Design review of a minibinder against ribosomal protein bL17

The site on large ribosomal subunit protein bL17 poses a mixed chemical problem: its strands expose nonpolar side chains close to acidic and basic ones. A binder has to cover the greasy surface while accommodating charges that are costly to take out of water.

Target sequence: MRHGHGLRKLNRSSSHRLAMLQNMMNSLIEHEVIKTTLPKAKELRRVIEPMITLAKQDSVANRRLAFNRLRERASVTKLFNVLGPHFRLRPGGYTRILKMGFRVGDNAPMALVELVDRPGVATEENNSASAEQ

Starting 76-residue binder: NGDEELQRYEHRNILKYARRRARIFAYAAKHEELSEEIKREYIEKLEVFRYIVQEIGEDPELLKFIEEVLELVKSQ

Computed backbone of the complex, before any changes:
Amino acid sequence: MRHGHGLRKLNRSSSHRLAMLQNMMNSLIEHEVIKTTLPKAKELRRVIEPMITLAKQDSVANRRLAFNRLRERASVTKLFNVLGPHFRLRPGGYTRILKMGFRVGDNAPMALVELVDRPGVATEENNSASAEQ
Amino acid sequence: NGDEELQRYEHRNILKYARRRARIFAYAAKHEELSEEIKREYIEKLEVFRYIVQEIGEDPELLKFIEEVLELVKSQ
Repeated sequence: MRHGHGLRKLNRSSSHRLAMLQNMMNSLIEHEVIKTTLPKAKELRRVIEPMITLAKQDSVANRRLAFNRLRERASVTKLFNVLGPHFRLRPGGYTRILKMGFRVGDNAPMALVELVDRPGVATEENNSASAEQ
Repeated sequence: NGDEELQRYEHRNILKYARRRARIFAYAAKHEELSEEIKREYIEKLEVFRYIVQEIGEDPELLKFIEEVLELVKSQ
């Protein structure tokens, strides 16, 4: 009856990938750490780092661009109020990816993705050389 | 097989990372006044690290340490 059935099917794989990336971006913004497969971690880095760079300049236009990608108001608020200012002096490299072995079953390579530390939080502790012993 | 060595190496790296992160959070909790937002962030990260350390199962002392840091942060 409607032409939309065929067109919607043709766009589904692209829509699923966009939804997955959107969910991962929102989770990383909210929790600042997530576990995923290594390929997904690399793709998440590709999309989240420009978002953080965008958030360094807080404007109505930039908040709207971020909302179009994230679709979650709380994520946009945190991105611009907390993460953007936090990384303002950092030219990039806002994420760290650590490999963490392989998933049982399908042997998929797994990774932890974490936003790097905020400036000033215990980052200057190494001068005591409190050597790990 | 060859993947076993890589798995062990990567497990050791993530355990070392989790320990370093837990030490940083413990230091901050002892020496700084944490906002509720930062306390929530630390708790969420420590819970992920606890799960990972428990899943690997090779470092019970680290697991105990992470649980102690969780209590420290929550008691703030």

All structures and effects on binding described here are computed, not measured. Each step is compared with the baseline, the best design up to that point, and its changes carry forward only where stated. Changes are always made in the binder, and the residues they touch belong to the target.

The first step is p.Tyr17Arg, in helix 1. The tyrosine lies against target Arg96, Leu98, Leu112 and Glu114, hydrogen bonding to both charged residues. With arginine in place, the binder is predicted to bind far worse. No reliable pose emerges, plausibly because arginine covers the leucines poorly and brings a like charge toward Arg96.

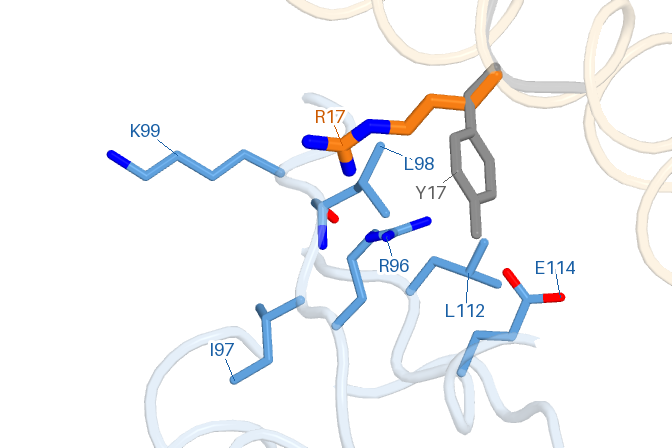
The p.Tyr17Arg variant is laid onto the earlier pose, with the old side chain gray, the new one orange, and target residues including Arg96, Leu98 and Glu114 blue. Dashes in these pictures mark polar contacts in a single prediction; some don't hold up in repeat predictions, and the text doesn't count them.

Next come p.Arg21Met, p.Tyr42Thr and p.Glu58Thr. Binder Arg21 forms salt bridges with target Glu114 and Asp117, Tyr42 grazes Val121, and loop residue Glu58 has no regular partner. The complex is expected to form far less readily, and its geometry is uncertain. The lost bridges are the likeliest cause, though no change is isolated.

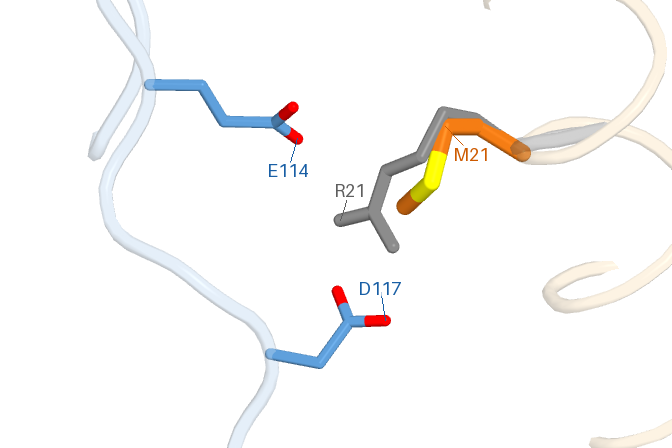
Overlaid on the earlier pose, p.Arg21Met appears with target Glu114 and Asp117.

The following step pairs p.Glu10Leu with p.Tyr42Ala. Binder Glu10 runs along target Lys99, Met100 and Gly101, hydrogen bonding to the glycine backbone. Given both changes, predicted binding is greatly diminished. The binder cannot be placed with confidence; leucine's inability to make that bond may contribute.

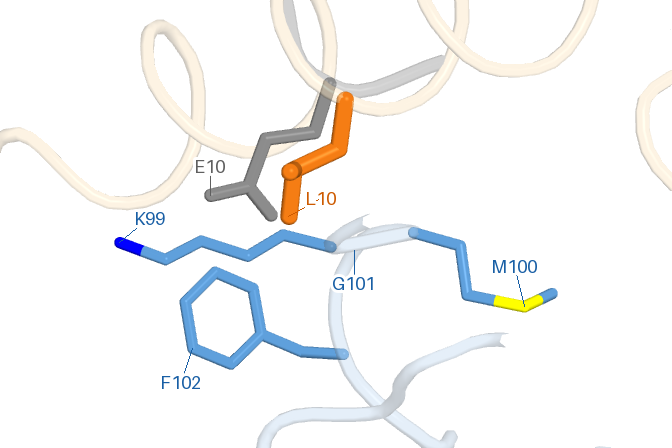
On the earlier pose, p.Glu10Leu is shown with target Lys99, Met100 and Gly101.

Then p.Ile14Leu accompanies p.Ala28Met. Binder Ile14 sits on target Leu98, Met100 and Leu112, while Ala28 brushes Val121. This variant is modelled as a far worse binder. No dependable pose shows whether the different branching or the added bulk is responsible.

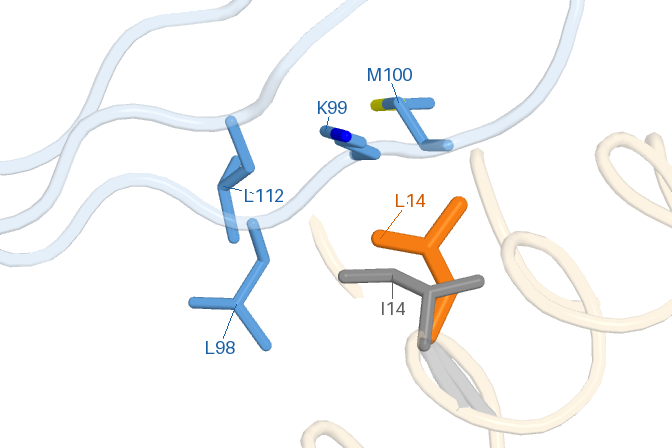
Here p.Ile14Leu is laid onto the earlier pose beside target Leu98, Met100 and Leu112.

The same isoleucine changes in p.Ile14His, alongside p.Glu44Asp, which shortens a helix 2 residue hydrogen bonded to target His31. The complex is predicted to form far less readily. Its arrangement is unresolved, but a polar ring may suit the nonpolar patch poorly, and aspartate may fall short of His31.

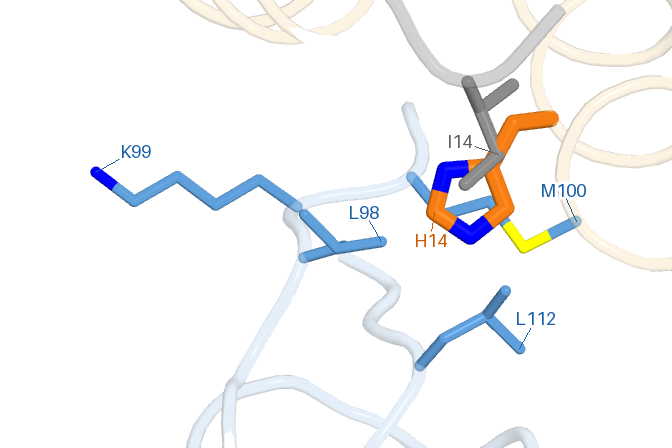
The p.Ile14His change is shown among target Leu98, Met100 and Leu112.

Another step combines p.Glu10Gln, p.Glu44Thr and p.Ile52Met, altering contacts with target Gly101, His31 and Met100, respectively. Expected binding is sharply diminished. With no trustworthy structure, the loss cannot be assigned to any one change.

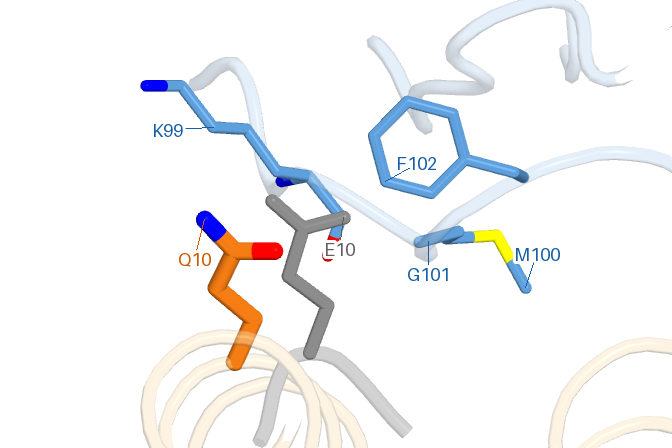
The p.Glu10Gln change appears beside target Lys99 through Phe102.

In helix 2, p.Glu41Val replaces a glutamate that bridges to target Arg118 and presses against target Glu32. With valine in place, the binder is predicted to bind far better, and this becomes the baseline. Valine still rests on Glu32, and binder Ile52 gains contact with Lys35. Relieving repulsion between the acids apparently outweighs losing the salt bridge.

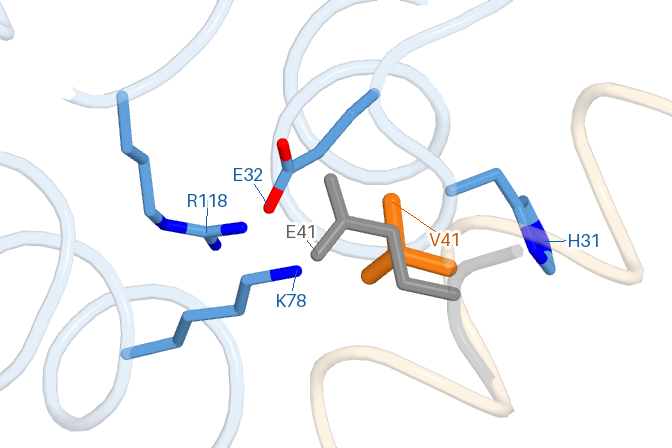
The p.Glu41Val change is drawn with target His31, Glu32, Lys78 and Arg118.

The next changes are p.Asp3Leu, p.Arg21Lys and p.Glu44Arg. Binder Asp3 has no lasting contact, Arg21 pairs with target Glu114 and Asp117, and Glu44 bonds to His31. The complex is expected to form more readily, and all three carry forward. Leu3 reaches target Phe102 and Asn107, Lys21 keeps both bridges, and Arg44 touches His31 without the hydrogen bond. Binder Phe25 gains Asp117 as Tyr17 loses Leu112. Added nonpolar contact and less negative charge may both help, but the credit cannot be divided.

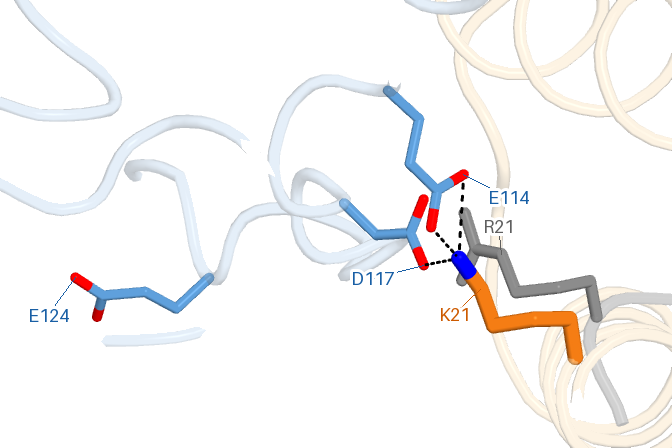
The p.Arg21Lys change appears with target Glu114, Asp117 and Glu124.

Helix 2 then takes p.Tyr42Gln, p.Lys45Arg and p.Phe49Met. Binder Tyr42 skims target Arg118, and Phe49 covers Leu112. Lys45 lies across Glu32, Val33 and Glu114, bridges to Glu114 and Asp117, and bonds to the Leu115 backbone. Given these changes, modelled binding is greatly diminished. The pose shifts: Arg45 adds polar contacts but leaves Val33, Met49 leaves Leu112, and Gln42 has no partner. The extra polar contacts seemingly cannot repay the lost packing.

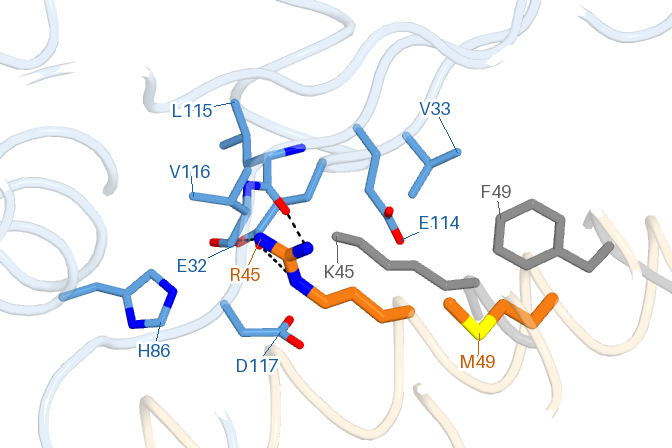
Both p.Lys45Arg and p.Phe49Met are shown with target Glu32, Val33, Glu114 and Asp117.

The change p.Lys21Pro replaces the helix 1 partner of target Glu114 and Asp117. With proline there, predicted binding is far worse. Proline holds no contact, the binder moves, and its Glu10 loses packing on Met100 and Gly101. Lost charge and a distorted helix are both plausible causes.

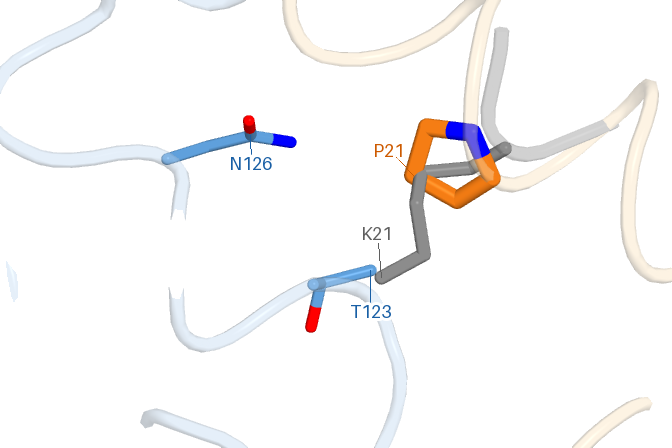
With the old binder laid onto the new pose, p.Lys21Pro appears with target Thr123 and Asn126.

Next, p.Gln7Asn shortens an amide that touches target Phe102 and bonds to its backbone. The complex is expected to form about as readily, so the baseline stands. Asparagine makes both contacts, suggesting that either length serves.

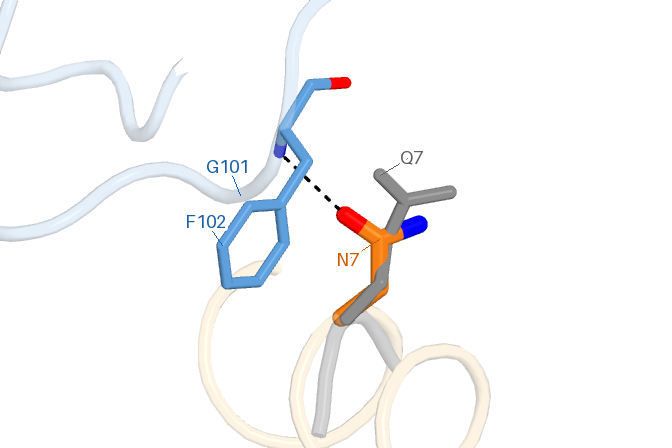
The p.Gln7Asn change is shown beside target Gly101 and Phe102.

Two aromatic residues change in p.Tyr17His and p.Phe49Arg. The tyrosine contacts target Leu98 and Glu114, and the phenylalanine contacts Leu112. Computed binding is greatly diminished. In a shifted pose, His17 only grazes target Ala131, while Arg49 bridges to Glu114 and Asp117 but approaches Arg96. Uncovered leucines and like-charge repulsion probably outweigh the new bridges.

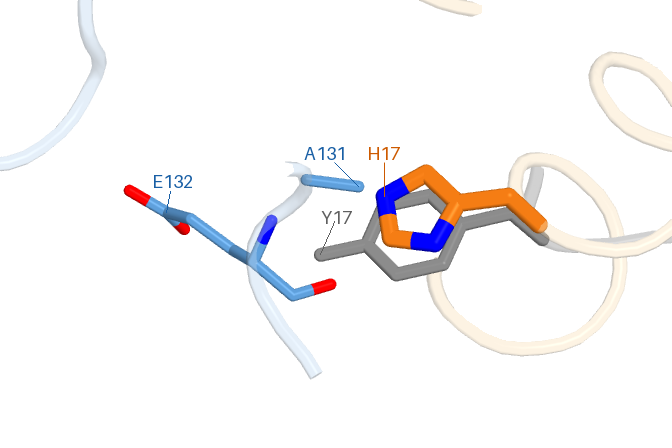
With the old binder laid onto the new pose, p.Tyr17His appears with target Ala131 and Glu132.

The following step joins p.Gln7Asn, at target Phe102, with p.Phe49Tyr, at Leu112. With both in place, the binder is predicted to bind better, and both enter the baseline. Tyr49 keeps Leu112 and adds packing and a hydrogen bond with Glu114, while binder Tyr17 and Ile52 also reach Leu112. Since Asn7 alone makes little difference, the new hydroxyl is the likely source of the gain.

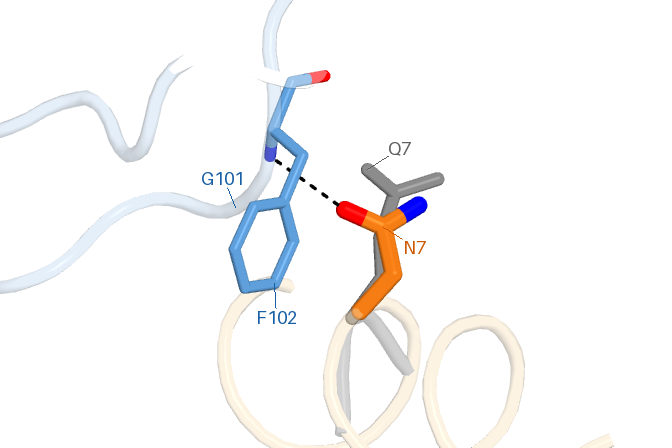
Target Gly101 and Phe102 are drawn with p.Gln7Asn.

Then p.Glu10Met and p.Ile14Leu alter the residues facing the target's Gly101 backbone and nonpolar patch. The complex is expected to form far less readily. Met10 lacks the backbone bond, Leu14 misses Leu112, and binder Lys21 loses its bridge to Glu114. This fits the earlier losses involving these positions, although neither is ever changed alone.

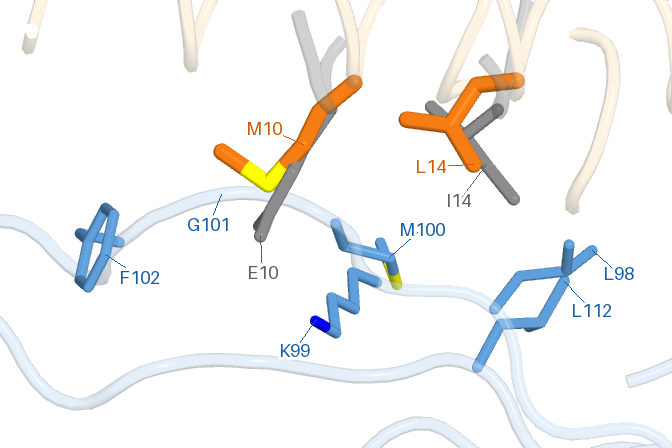
Both p.Glu10Met and p.Ile14Leu appear with target Leu98 through Phe102 and Leu112.

The change p.Lys45His replaces the lysine spanning target Val33, Glu114, Leu115 and Asp117. Predicted binding is sharply diminished. Histidine touches Val33 and bonds to Glu114 but makes no salt bridges, and the shifted pose pulls binder Asn7 from Phe102. A shorter, mostly neutral ring probably cannot match lysine's reach and charge.

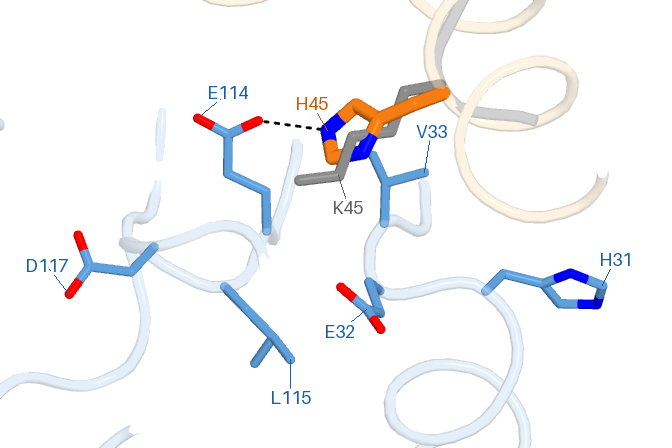
The p.Lys45His change is shown with target Val33, Glu114, Leu115 and Asp117.

In helix 1, p.Arg20Thr changes a residue with no consistent partner. With threonine in place, the binder is modelled to bind about the same, and the baseline stays. Threonine is equally unengaged, which may explain the tolerance, even though binder Lys45 loses its bridge to target Glu114.

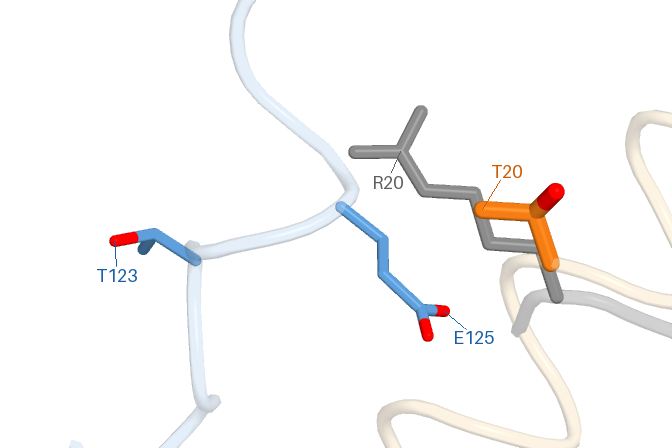
The p.Arg20Thr change appears with target Thr123 and Glu125.

Next, p.Glu32Lys reverses the charge of the binder's own Glu32, a loop residue without stable target contacts. The complex is expected to form about as readily, and the change is not kept. Lysine merely skims target Gly120, Val121 and Ala122, probably too lightly to matter.

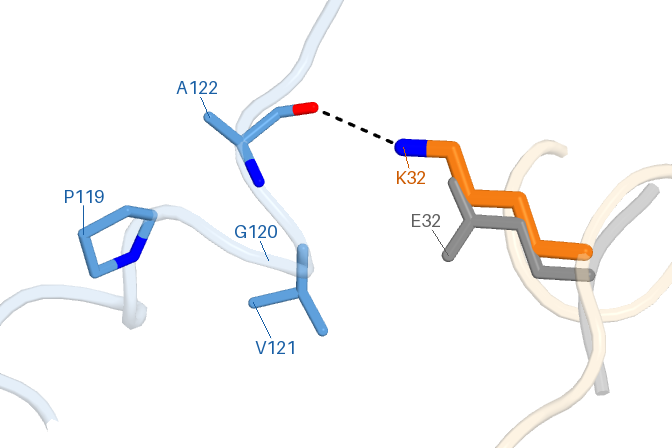
The binder's p.Glu32Lys is drawn with target Pro119 through Ala122.

The change p.Tyr49Trp enlarges the ring that covers target Leu112 and bonds to Glu114. Given tryptophan, computed binding is greatly diminished. It touches Leu98 and Leu112 but loses Glu114, and the pose shifts, taking binder Ile14 off Leu112. The larger ring may crowd a patch that several side chains share.

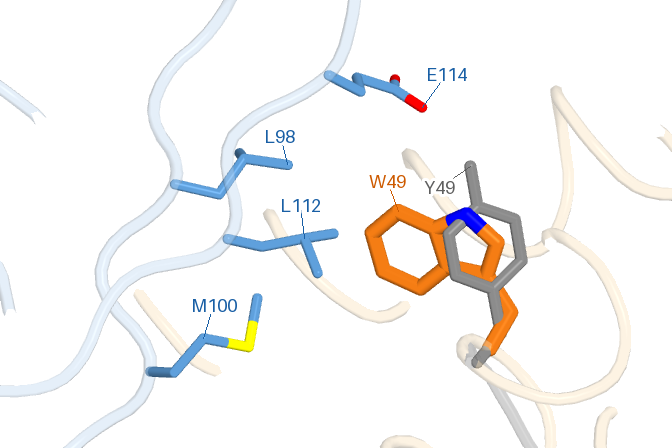
The p.Tyr49Trp change is shown with target Leu98, Met100, Leu112 and Glu114.

Another step pairs p.Leu3Gly with p.Arg44His. The leucine contacts target Phe102 and Asn107, and the arginine contacts His31. With both changes in place, the binder is predicted to bind worse. His44 retains His31, whereas Gly3 scarcely reaches Phe102. Lost packing and glycine's weak helix preference are likely contributors, but the histidine may share responsibility.

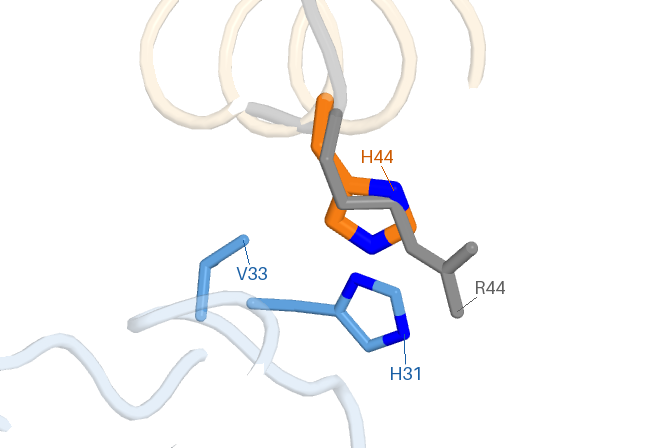
The p.Arg44His change appears beside target His31 and Val33.

The best design overall carries p.Asp3Leu, p.Gln7Asn, p.Arg21Lys, p.Glu41Val, p.Glu44Arg and p.Phe49Tyr. Its interface is confidently modelled, and it is predicted to bind far better than the start.

Final binder: NGLEELNRYEHRNILKYARRKARIFAYAAKHEELSEEIKRVYIRKLEVYRYIVQEIGEDPELLKFIEEVLELVKSQ

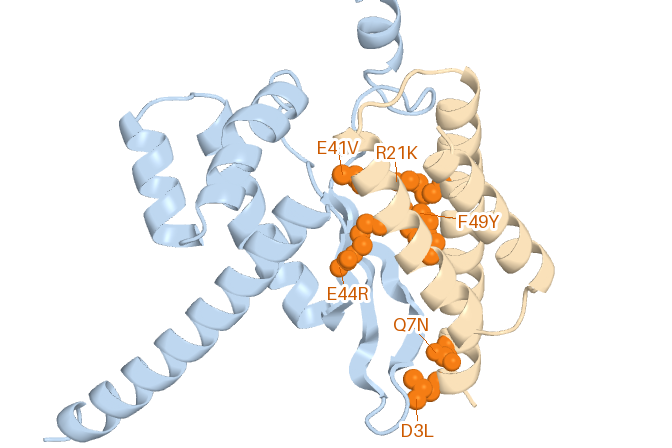
The whole final complex shows the target in pale blue, the binder in pale orange, and side chains that differ from the start as orange spheres.

The predictions favor closely fitted cover for target Leu98, Met100 and Leu112, supplied by binder Ile14, Tyr17, Tyr49 and Ile52, with both tyrosines bonding to Glu114. They favor positive side chains at binder positions 21 and 45 facing target Glu114 and Asp117, with lysine the best-supported choice at 45, and a neutral valine at 41 beside target Glu32. Toward target Gly101 and Phe102, the preferred designs keep backbone hydrogen bonds from Glu10 and an amide at 7, with leucines at 3 and 6 against the ring.

Binder positions 20 and 32 appear tolerant. The predictions argue against an acid at 41, arginine at 17, proline at 21, histidine at 45 and tryptophan at 49. With less certainty, because those changes come in combination, they also discourage replacing Glu10 or Ile14, or trading nonpolar packing for extra salt bridges.